Side-chain replacements in an antibody Fv against Gyc89Da

The target was Gyc89Da, a soluble guanylate cyclase from Drosophila melanogaster. Its site was a mostly helical surface that mixed charged side chains with nonpolar patches and exposed backbone.

Target sequence: MYGMLYESVQHYVQEEYGVDIWRKVCHIIDCKHNSFKTHQIYPDKLMPDIAEALSACTGESFDFCMNFFGRCFVRFFSNFGYDKMIRSTGRYFCDFLQSIDNIHLIMRFTYPKMKSPSMQLTNMDDNGAVILYRSSRTGMSKYLIGQMTEVAREFYGLEIKAYVIESQNDISGGTAGPIKLTDGPLTVIVKYRLDFD

Starting Fv: VH: EVQLVESGGGLVQPGGSLRLSCAASGFTFSSYWMHWLRQVPGKGPVWVSRIYSSGKHTRYADSVRGRFTISRDNANNTLFLQMNSLRADDTALYFCARTYKQHWYFDYWGQGTPVTVSS VL: EIVLTQSPVTLSVSPGERVTLSCRASQSVSSWLAWYQQKLGQGPRLLIYKASTRATDIPARFSGSGSETEFTLTISSLQSEDFAVYYCFQYYDWPYTFGQGTKLEIK

Backbone model:
């Protein structure tokens, strides 16, 4: 993952839990970085490792920490002008949902090594939507739910409930059960239901 | 002067309920995370529950999850602990305490309110 | 969870003496350790945080030292108001825990 994602985590962990919590997290995971470089690639496992350490320091659940990190990234958007890009997708949250794949394509001009998921709006009605998610990454469902929930709230004033209704080739969290293969040859497929208020 | 004053303790039968209150003064209550801890005579305090500054986020020790509910009223500078389905091993002196989110030690405590659960 | 073992359990001393209280952690807590004083009928009072930093308005006679698994609280010249129970507290790893206490009583 690009360092921009880890910058967001460091910033909001320090703001929410304090600088001393971030120092403990770094000590637990043996992280040697004083700061993350926005355009540098860091290991994908670093995200669930930080979540596990934050869970151990604070008593928050792993799933809560991953959800929080998804929200951190959305809150961090203004530092890179992505808040303006999201507002330009349209008036309604579903306009944003239909535009996610195009947003990822635009971001690849700045971040050419980005491994973005495919996010397809498959169903839409007055009460909600269904998103078909495809990725090479496992264990990202709570992170993604955090992102979608925060975008809806921050940009559209909309409270949503997001949850998994189907999943294939995914794991729950980053540390559940015995060790699995890293980048599996299989595509992770997840259906999300989004209920609108 | 920072002050925390607990109230609402007493004698209750097993399976009963109590509601504890903690009145806060001398600081900006809404800027602080608040906690309940309990202490059996001759032992150190044990953490019970916390509530974040907005009141929308809470955590509980495993021994009390599902039975105790922490809440706060920031307008009236008051912390609460609703205790249901009380057991004999909930018998303790109950303290409210504060932390600032950058500091994970309890910097000020109340004097405690006793809770006794026995038939 | 991390267990803190305090020694001695009780210490009988006279005013003016130098007192050293010990706290041992079952695993490393780095420097994330605090000391509390508790008098009968009162809540705990924060003395030391981060192993060695005195809290606000704590007299200079109180000092803390140690790291990892071994920690000490020292009272350089005991005053009559210092007779109490003393607790160490770790805030390194959840759940955060207290020691069983050391009672400091008049000889």
């Amino acid at each position: 993952m690009y360092g921009m994602l880890y910058e967001s985590v460091q910033h909001y962990v320090q703001e929410e839990y304090g600088v001393d919590i971030w120092r403990k997290v770094c000590h637990i995971i043996d992280c040697k970085h004083n700061s993350f470089k926005t355009h540098q690639i860091y290991p994908d496992k670093l995200m669930p490792d930080i979540a596990e350490a934050l869970s151990a320091c604070t008593g928050e659940s792993f799933d809560f920490c991953m959800n929080f990190f998804g929200r951190c990234f959305v809150r961090f958007f203004s530092n890179f002008g992505y808040d303006k890009m999201i507002r330009s997708t349209g008036r309604y949250f579903c306009d944003f949902l239909q535009s996610i794949d195009n947003i990822h394509l635009i971001m690849r001009f700045t971040y050419p090594k980005m491994k973005s998921p495919s996010m397809q709006l498959t169903n839409m009605d007055d009460n909600g939507a269904v998103i078909l998610y495809r990725s090479s990454r496992t264990g990202m469902s709570k992170y993604l739910i955090g992102q979608m929930t925060e975008v809806a709230r921050e940009f559209y004033g909309l409270e949503i409930k997001a949850y998994v209704i189907e999943s294939q080739n995914d794991i729950s969290g980053g540390t559940a059960g015995p060790i699995k293969l890293t980048d599996g040859p299989l595509t992770v497929i997840v259906k999300y239901r989004l209920d609108f208020d | 002067e920072v002050q925390l004053v607990e109230s609402g303790g007493g004698l209750v039968q097993p399976g009963g309920s109590l509601r504890l209150s903690c009145a806060a003064s001398g600081f900006t209550f809404s800027s602080y995370w608040m906690h309940w801890l309990r202490q059996v005579p001759g032992k150190g305090p044990v953490w019970v529950s916390r509530i974040y500054s907005s009141g929308k986020h809470t955590r509980y020790a495993d021994s009390v999850r599902g039975r105790f509910t922490i809440s706060r009223d920031n307008a009236n500078n008051t912390l609460f602990l609703q205790m249901n389905s009380l057991r004999a091993d909930d018998t303790a002196l109950y303290f409210c305490a504060r932390t600032y989110k950058q500091h994970w030690y309890f910097d000020y405590w109340g004097q405690g309110t006793p809770v006794t659960v026995s038939s | 969870e991390i267990v803190l073992t305090q020694s001695p359990v009780t210490l009988s001393v006279s005013p003016g003496e130098r007192v050293t209280l010990s706290c041992r952690a079952s695993q490393s807590v780095s420097s994330w350790l605090a000391w509390y004083q508790q008098k009968l009928g009162q809540g705990p009072r924060l003395l030391i945080y981060k192993a060695s930093t005195r809290a606000t308005d704590i007299p200079a006679r109180f000092s803390g030292s140690g790291s990892e698994t071994e920690f000490t609280l020292t009272i350089s010249s005991l005053q009559s108001e210092d007779f109490a129970v003393y607790y160490c507290f770790q805030y390194y790893d959840w759940p955060y825990t207290f020691g069983q206490g050391t009672k400091l009583e008049i000889k």

The site spanned target residues from Glu15 to Ile28 and from Ala56 to Phe64. Below, HC and LC mark the antibody's heavy and light chains, and unprefixed residues belong to the target. Numbering is sequential along each chain. All structures were predicted, and every outcome was computed from their interfaces rather than measured. Each trial was compared with the working design, the best variant up to that point.

Trial 1, HC Trp104Met in CDR-H3, underperformed the starting design by a wide margin in silico. The tryptophan had rested against Tyr17, Ile21 and Thr58 and hydrogen-bonded to the Tyr17 backbone. With methionine, the complex could not be modelled reliably. The site probably needed the broad indole ring, its hydrogen-bond donor, or both. Tryptophan was retained.

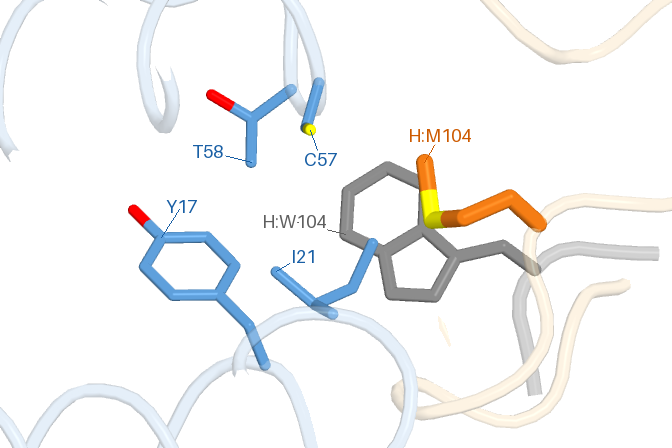
HC Trp104Met, with the old side chain in gray, the new one in orange, and target Tyr17, Ile21, Cys57 and Thr58 in blue. Dashes in these pictures mark polar contacts in a single prediction; the description keeps to bonds found in a majority of the models.

Trial 2 made the CDR-H1 replacement HC Trp33Glu, which was far inferior by the score and was dropped. The original ring had lain against Tyr17, while the variant gave no trustworthy binding geometry. A plausible cause was the arrival of a negative charge at a surface already carrying Glu16 and Glu60.

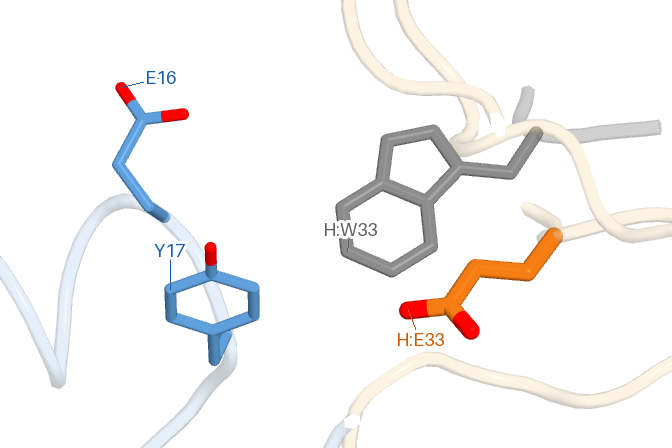
HC Trp33Glu with target Glu16 and Tyr17.

In trial 3, LC Asp93Leu in CDR-L3 was expected to enhance affinity greatly. Aspartate had only grazed Ala56, whereas leucine settled against it. Alanine's methyl group cannot compensate a carboxylate for lost water, so a nonpolar neighbor probably suited it much better. This variant became the working design.

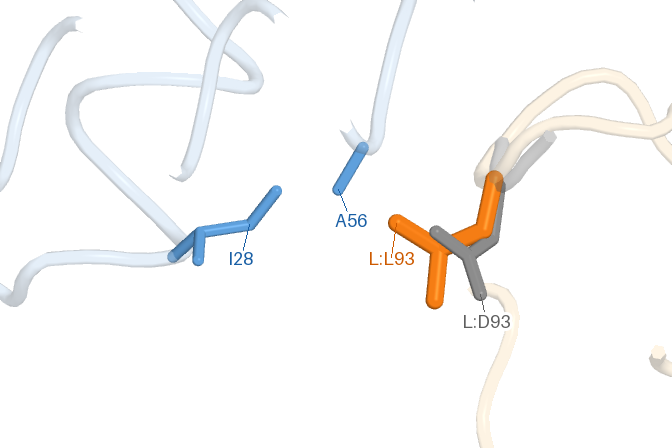
LC Asp93Leu with target Ile28 and Ala56.

Trial 4, HC His57Val in CDR-H2, scored about level with the working design. Histidine's contact with Phe64 disappeared and valine found no lasting partner, although HC Tyr52 gained packing against Glu60. The Phe64 contact seemed either minor or easily offset. Histidine stayed.

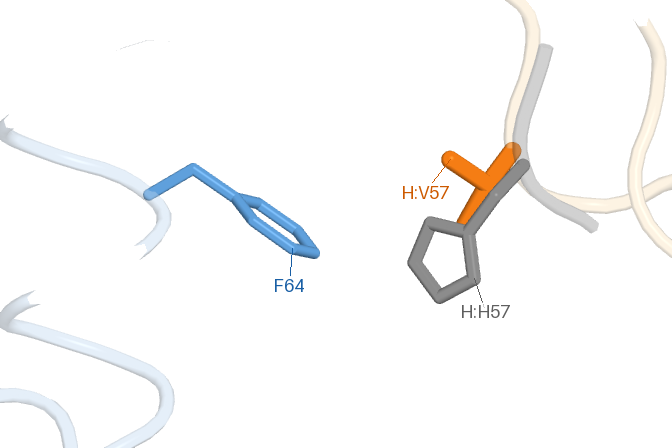
HC His57Val with target Phe64.

Trial 5 paired HC Lys101Asn with HC Gln102Tyr in CDR-H3 and underperformed in silico. Lysine's hydrogen bond to the Glu15 backbone gave way to a faint contact between asparagine and Tyr17. The new tyrosine lay against Gly18, which glutamine had only brushed. Farther off, LC Tyr92 lost its hydrogen bonds to Lys24 and His27 and packed against His27 instead. The lost polar contacts may have outweighed the added packing, but neither replacement could be blamed alone. Both were discarded.

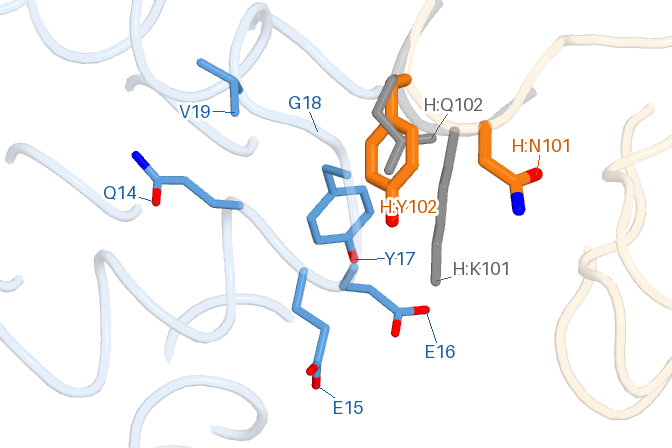
HC Lys101Asn and HC Gln102Tyr with the target stretch from Gln14 to Val19.

Trial 6 combined HC His57Gly with LC Trp32His and left predicted affinity essentially unchanged. Glycine gave up the Phe64 contact. In CDR-L1, tryptophan had covered Asp20 and Lys24; the smaller, more polar histidine still leaned on Lys24 and hydrogen-bonded to Asp20 and Arg23. HC Lys101 also came against Tyr17. Gains and losses apparently balanced, and the pair was not adopted.

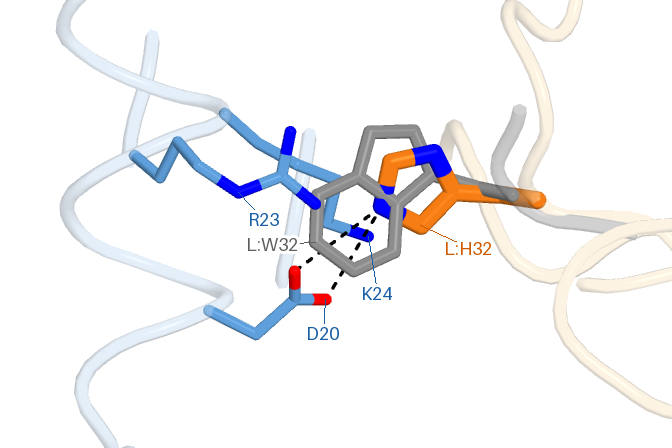
LC Trp32His with target Asp20, Arg23 and Lys24.

Trial 7, HC His57Arg with HC Arg59Asn, was slightly superior by the score. The new arginine preserved the Phe64 contact and also lay along Glu60, forming a salt bridge with it. At HC position 59, packing and a salt bridge with Glu60 gave way to a hydrogen bond from asparagine. LC Tyr92 additionally reached Ile28. Moving the positive charge along CDR-H2 may have given a better fit around Glu60, though the two replacements were not tested separately. Both entered the working design.

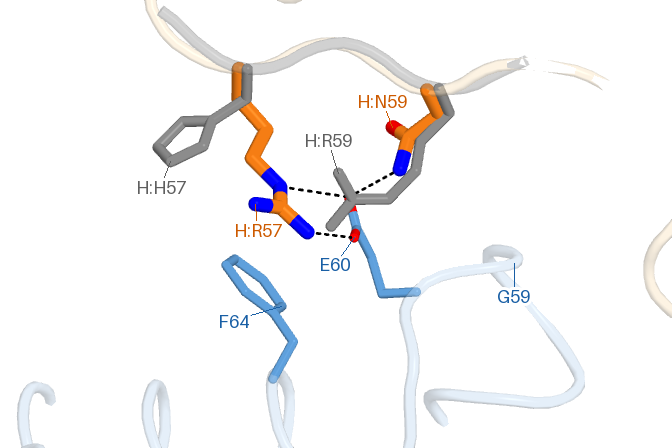
HC His57Arg and HC Arg59Asn with target Gly59, Glu60 and Phe64.

In trial 8, LC Trp94His performed about as well in silico as the working design. Histidine kept the backbone-to-backbone hydrogen bond with Ala56 and the packing against Thr58 and Gly59, suggesting that a full indole was unnecessary here. Glu60 lost its salt bridge to HC Arg50 and its hydrogen bond to HC Asn59, at no evident cost. The replacement was not carried forward.

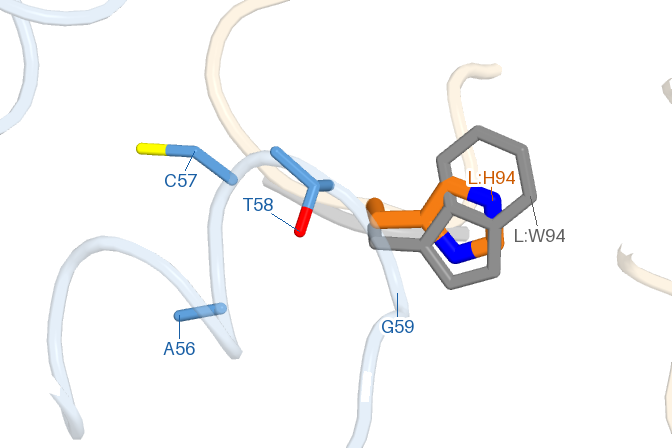
LC Trp94His with target Ala56, Cys57, Thr58 and Gly59.

Trial 9 introduced HC Trp33Lys and LC Ser30Asn, which together were neutral by the score. Lysine lost the ring's contact with Tyr17 and made no stable one of its own, while asparagine hydrogen-bonded to His27, which serine had scarcely reached. LC Lys50 gained a salt bridge to Asp20, and LC Tyr92 lost its contact with Ile28. Set beside trial 2, this suggested that negative charge at HC position 33 mattered more than loss of the ring, although the LC replacement could have masked a cost. Neither was kept.

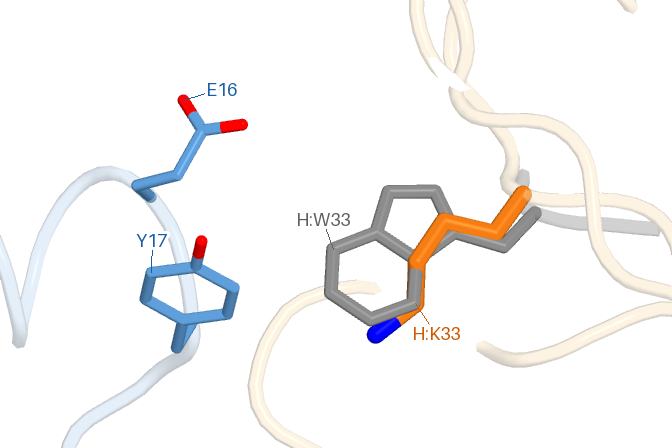
HC Trp33Lys with target Glu16 and Tyr17.

Trial 10, HC Trp104Phe with LC Trp94Ser, was expected to reduce affinity sharply. Phenylalanine still met Tyr17 and Ile21, but it no longer reached Thr58 and had no donor for the Tyr17 backbone. Serine held the main-chain bond to Ala56 without covering Thr58 or Gly59. The salt bridge from HC Arg50 to Glu60 also went, and new packing by HC Tyr52 and HC Lys101 did not compensate. Trial 1 made the HC replacement a likely contributor, but both took packing away from Thr58. The pair was rejected.

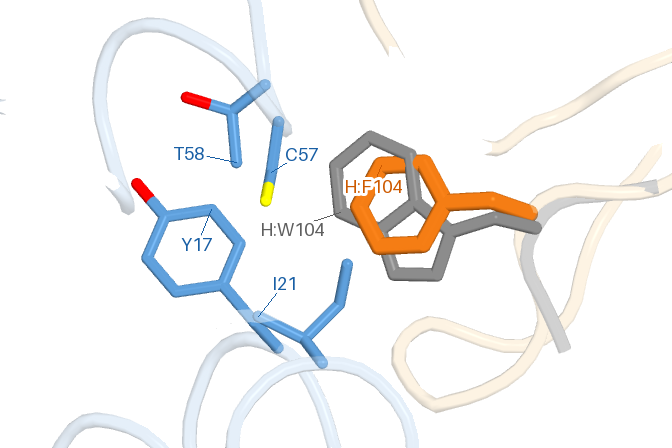
HC Trp104Phe with target Tyr17, Ile21, Cys57 and Thr58.

Trial 11 joined HC Gln102Gly to LC Ser30Asp and narrowly outperformed the working design in silico. Glycine, like glutamine, only skimmed the surface around Tyr17 and Gly18, and aspartate lacked even serine's light touch on His27. These direct contacts did not explain the gain. The effect may have been indirect, since HC Lys101 now rested on Glu16 and LC Lys50 formed a salt bridge with Asp20. Both replacements were carried forward.

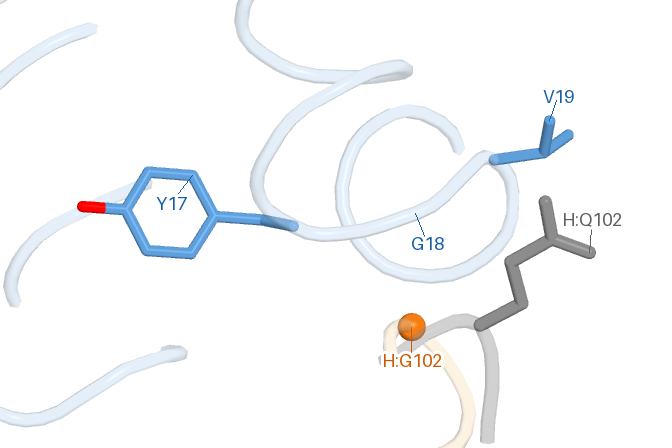
HC Gln102Gly with target Tyr17, Gly18 and Val19.

In trial 12, HC Tyr52Arg made no appreciable difference to the score. Tyrosine had lain against Tyr17 and hydrogen-bonded to Glu60. Arginine kept the Tyr17 packing, added a hydrogen bond to it, and formed salt bridges with Glu16 and Glu60. HC Lys101 also paired with Glu16, and LC Trp32 met Arg23. The cost of stripping water from the charged groups may have cancelled their attraction. Tyrosine remained.

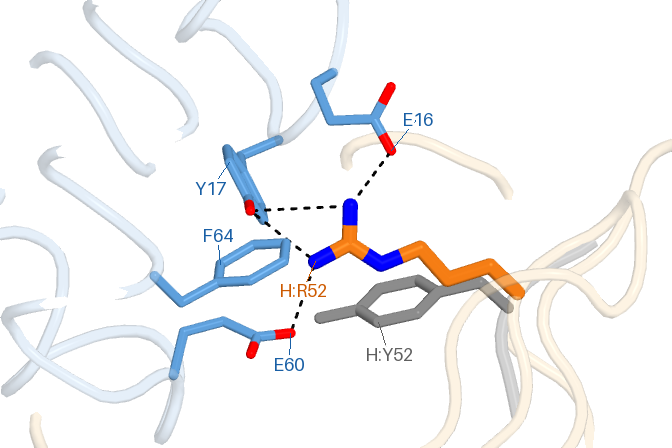
HC Tyr52Arg with target Glu16, Tyr17, Glu60 and Phe64.

Trial 13, LC Trp94Gln, was expected to leave affinity about the same. Glutamine retained the main-chain bond to Ala56 and the contacts with Thr58 and Gly59, adding packing against Ala56 and a hydrogen bond to the Thr58 backbone. LC Trp32 reached Arg23, while HC Arg50 lost its salt bridge to Glu60. As with histidine, a side chain long enough to cover this stretch seemed sufficient. The working design was unchanged.

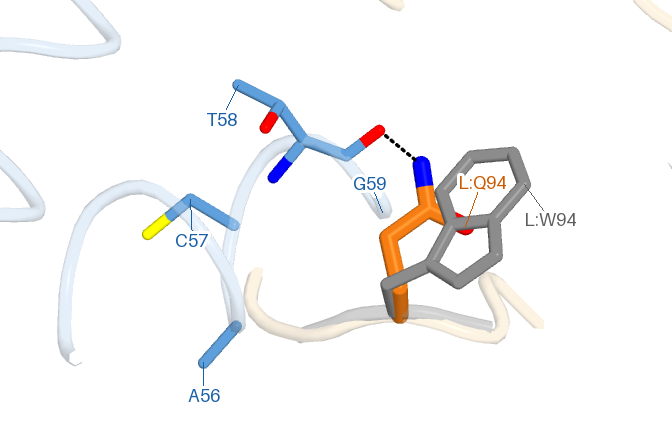
LC Trp94Gln with target Ala56, Cys57, Thr58 and Gly59.

Trial 14 combined HC Arg50Asn with LC Asp30Gln and was far inferior by the score. Arginine had hydrogen-bonded to the Thr58 backbone and paired with Glu60; the shorter, neutral asparagine held neither. Glutamine made only marginal contact with Hi27's position on the target, His27. HC Tyr52 and HC Asn59 lost their hydrogen bonds to Glu60, though HC Arg57 gained packing there, and HC Lys101 traded its Glu16 contact for a bond to the Glu15 backbone. The arginine's removal was the likelier cause, but it was not isolated. Since its salt bridge had vanished harmlessly in trials 8 and 13, the Thr58 bond and the wider network around Glu60 probably mattered more. Both replacements were dropped.

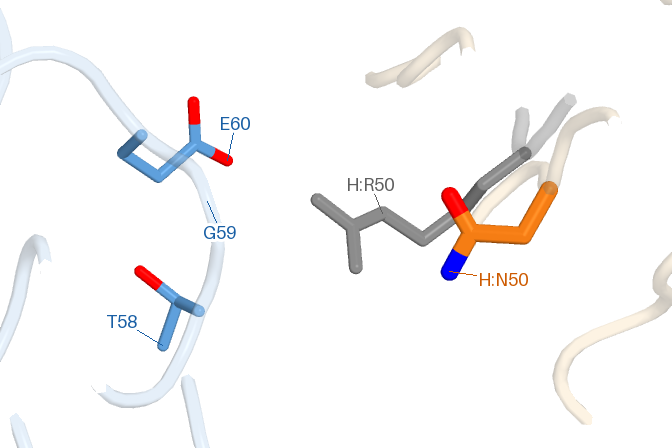
HC Arg50Asn with target Thr58, Gly59 and Glu60.

The best design overall was that of trial 11, carrying HC His57Arg, HC Arg59Asn, HC Gln102Gly, LC Ser30Asp and LC Asp93Leu. It far outperformed the start in silico, and its interface was predicted with confidence.

Final Fv: VH: EVQLVESGGGLVQPGGSLRLSCAASGFTFSSYWMHWLRQVPGKGPVWVSRIYSSGKRTNYADSVRGRFTISRDNANNTLFLQMNSLRADDTALYFCARTYKGHWYFDYWGQGTPVTVSS VL: EIVLTQSPVTLSVSPGERVTLSCRASQSVDSWLAWYQQKLGQGPRLLIYKASTRATDIPARFSGSGSETEFTLTISSLQSEDFAVYYCFQYYLWPYTFGQGTKLEIK

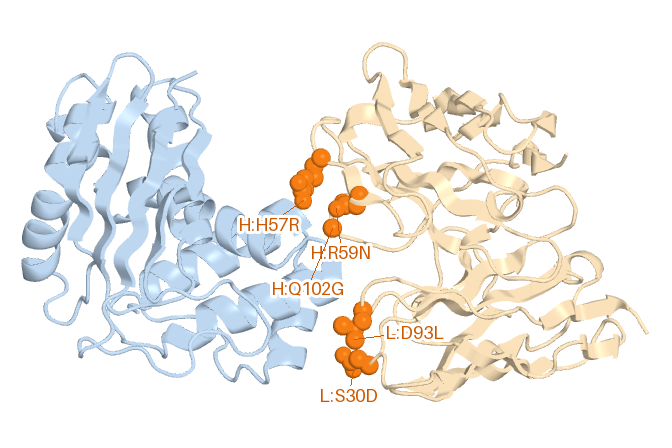
The final complex, with the target in pale blue, the Fv in pale orange, and side chains that differ from the start as orange spheres.

Taken together, the predictions favored tryptophan at HC position 104, covering Tyr17, Ile21 and Thr58 while bonding to the target backbone, and a nonpolar leucine at LC position 93 against Ala56. They also favored HC Arg50 reaching the Thr58 backbone, with positive charges and hydrogen-bond donors at HC positions 52, 57 and 59 surrounding Glu60. LC position 94 accepted tryptophan, histidine or glutamine, each able to cover Thr58 and Gly59. LC Trp32, LC Tyr91 and LC Tyr92 engaged Lys24, although the tyrosines were never varied.

The predictions disfavored an acidic residue at HC position 33 or LC position 93, and a smaller side chain at HC position 104. On evidence from paired replacements only, they also argued against shortening HC Arg50 and against combining HC Asn101 with HC Tyr102. Additional salt bridges or hydrogen bonds did not by themselves ensure higher predicted affinity.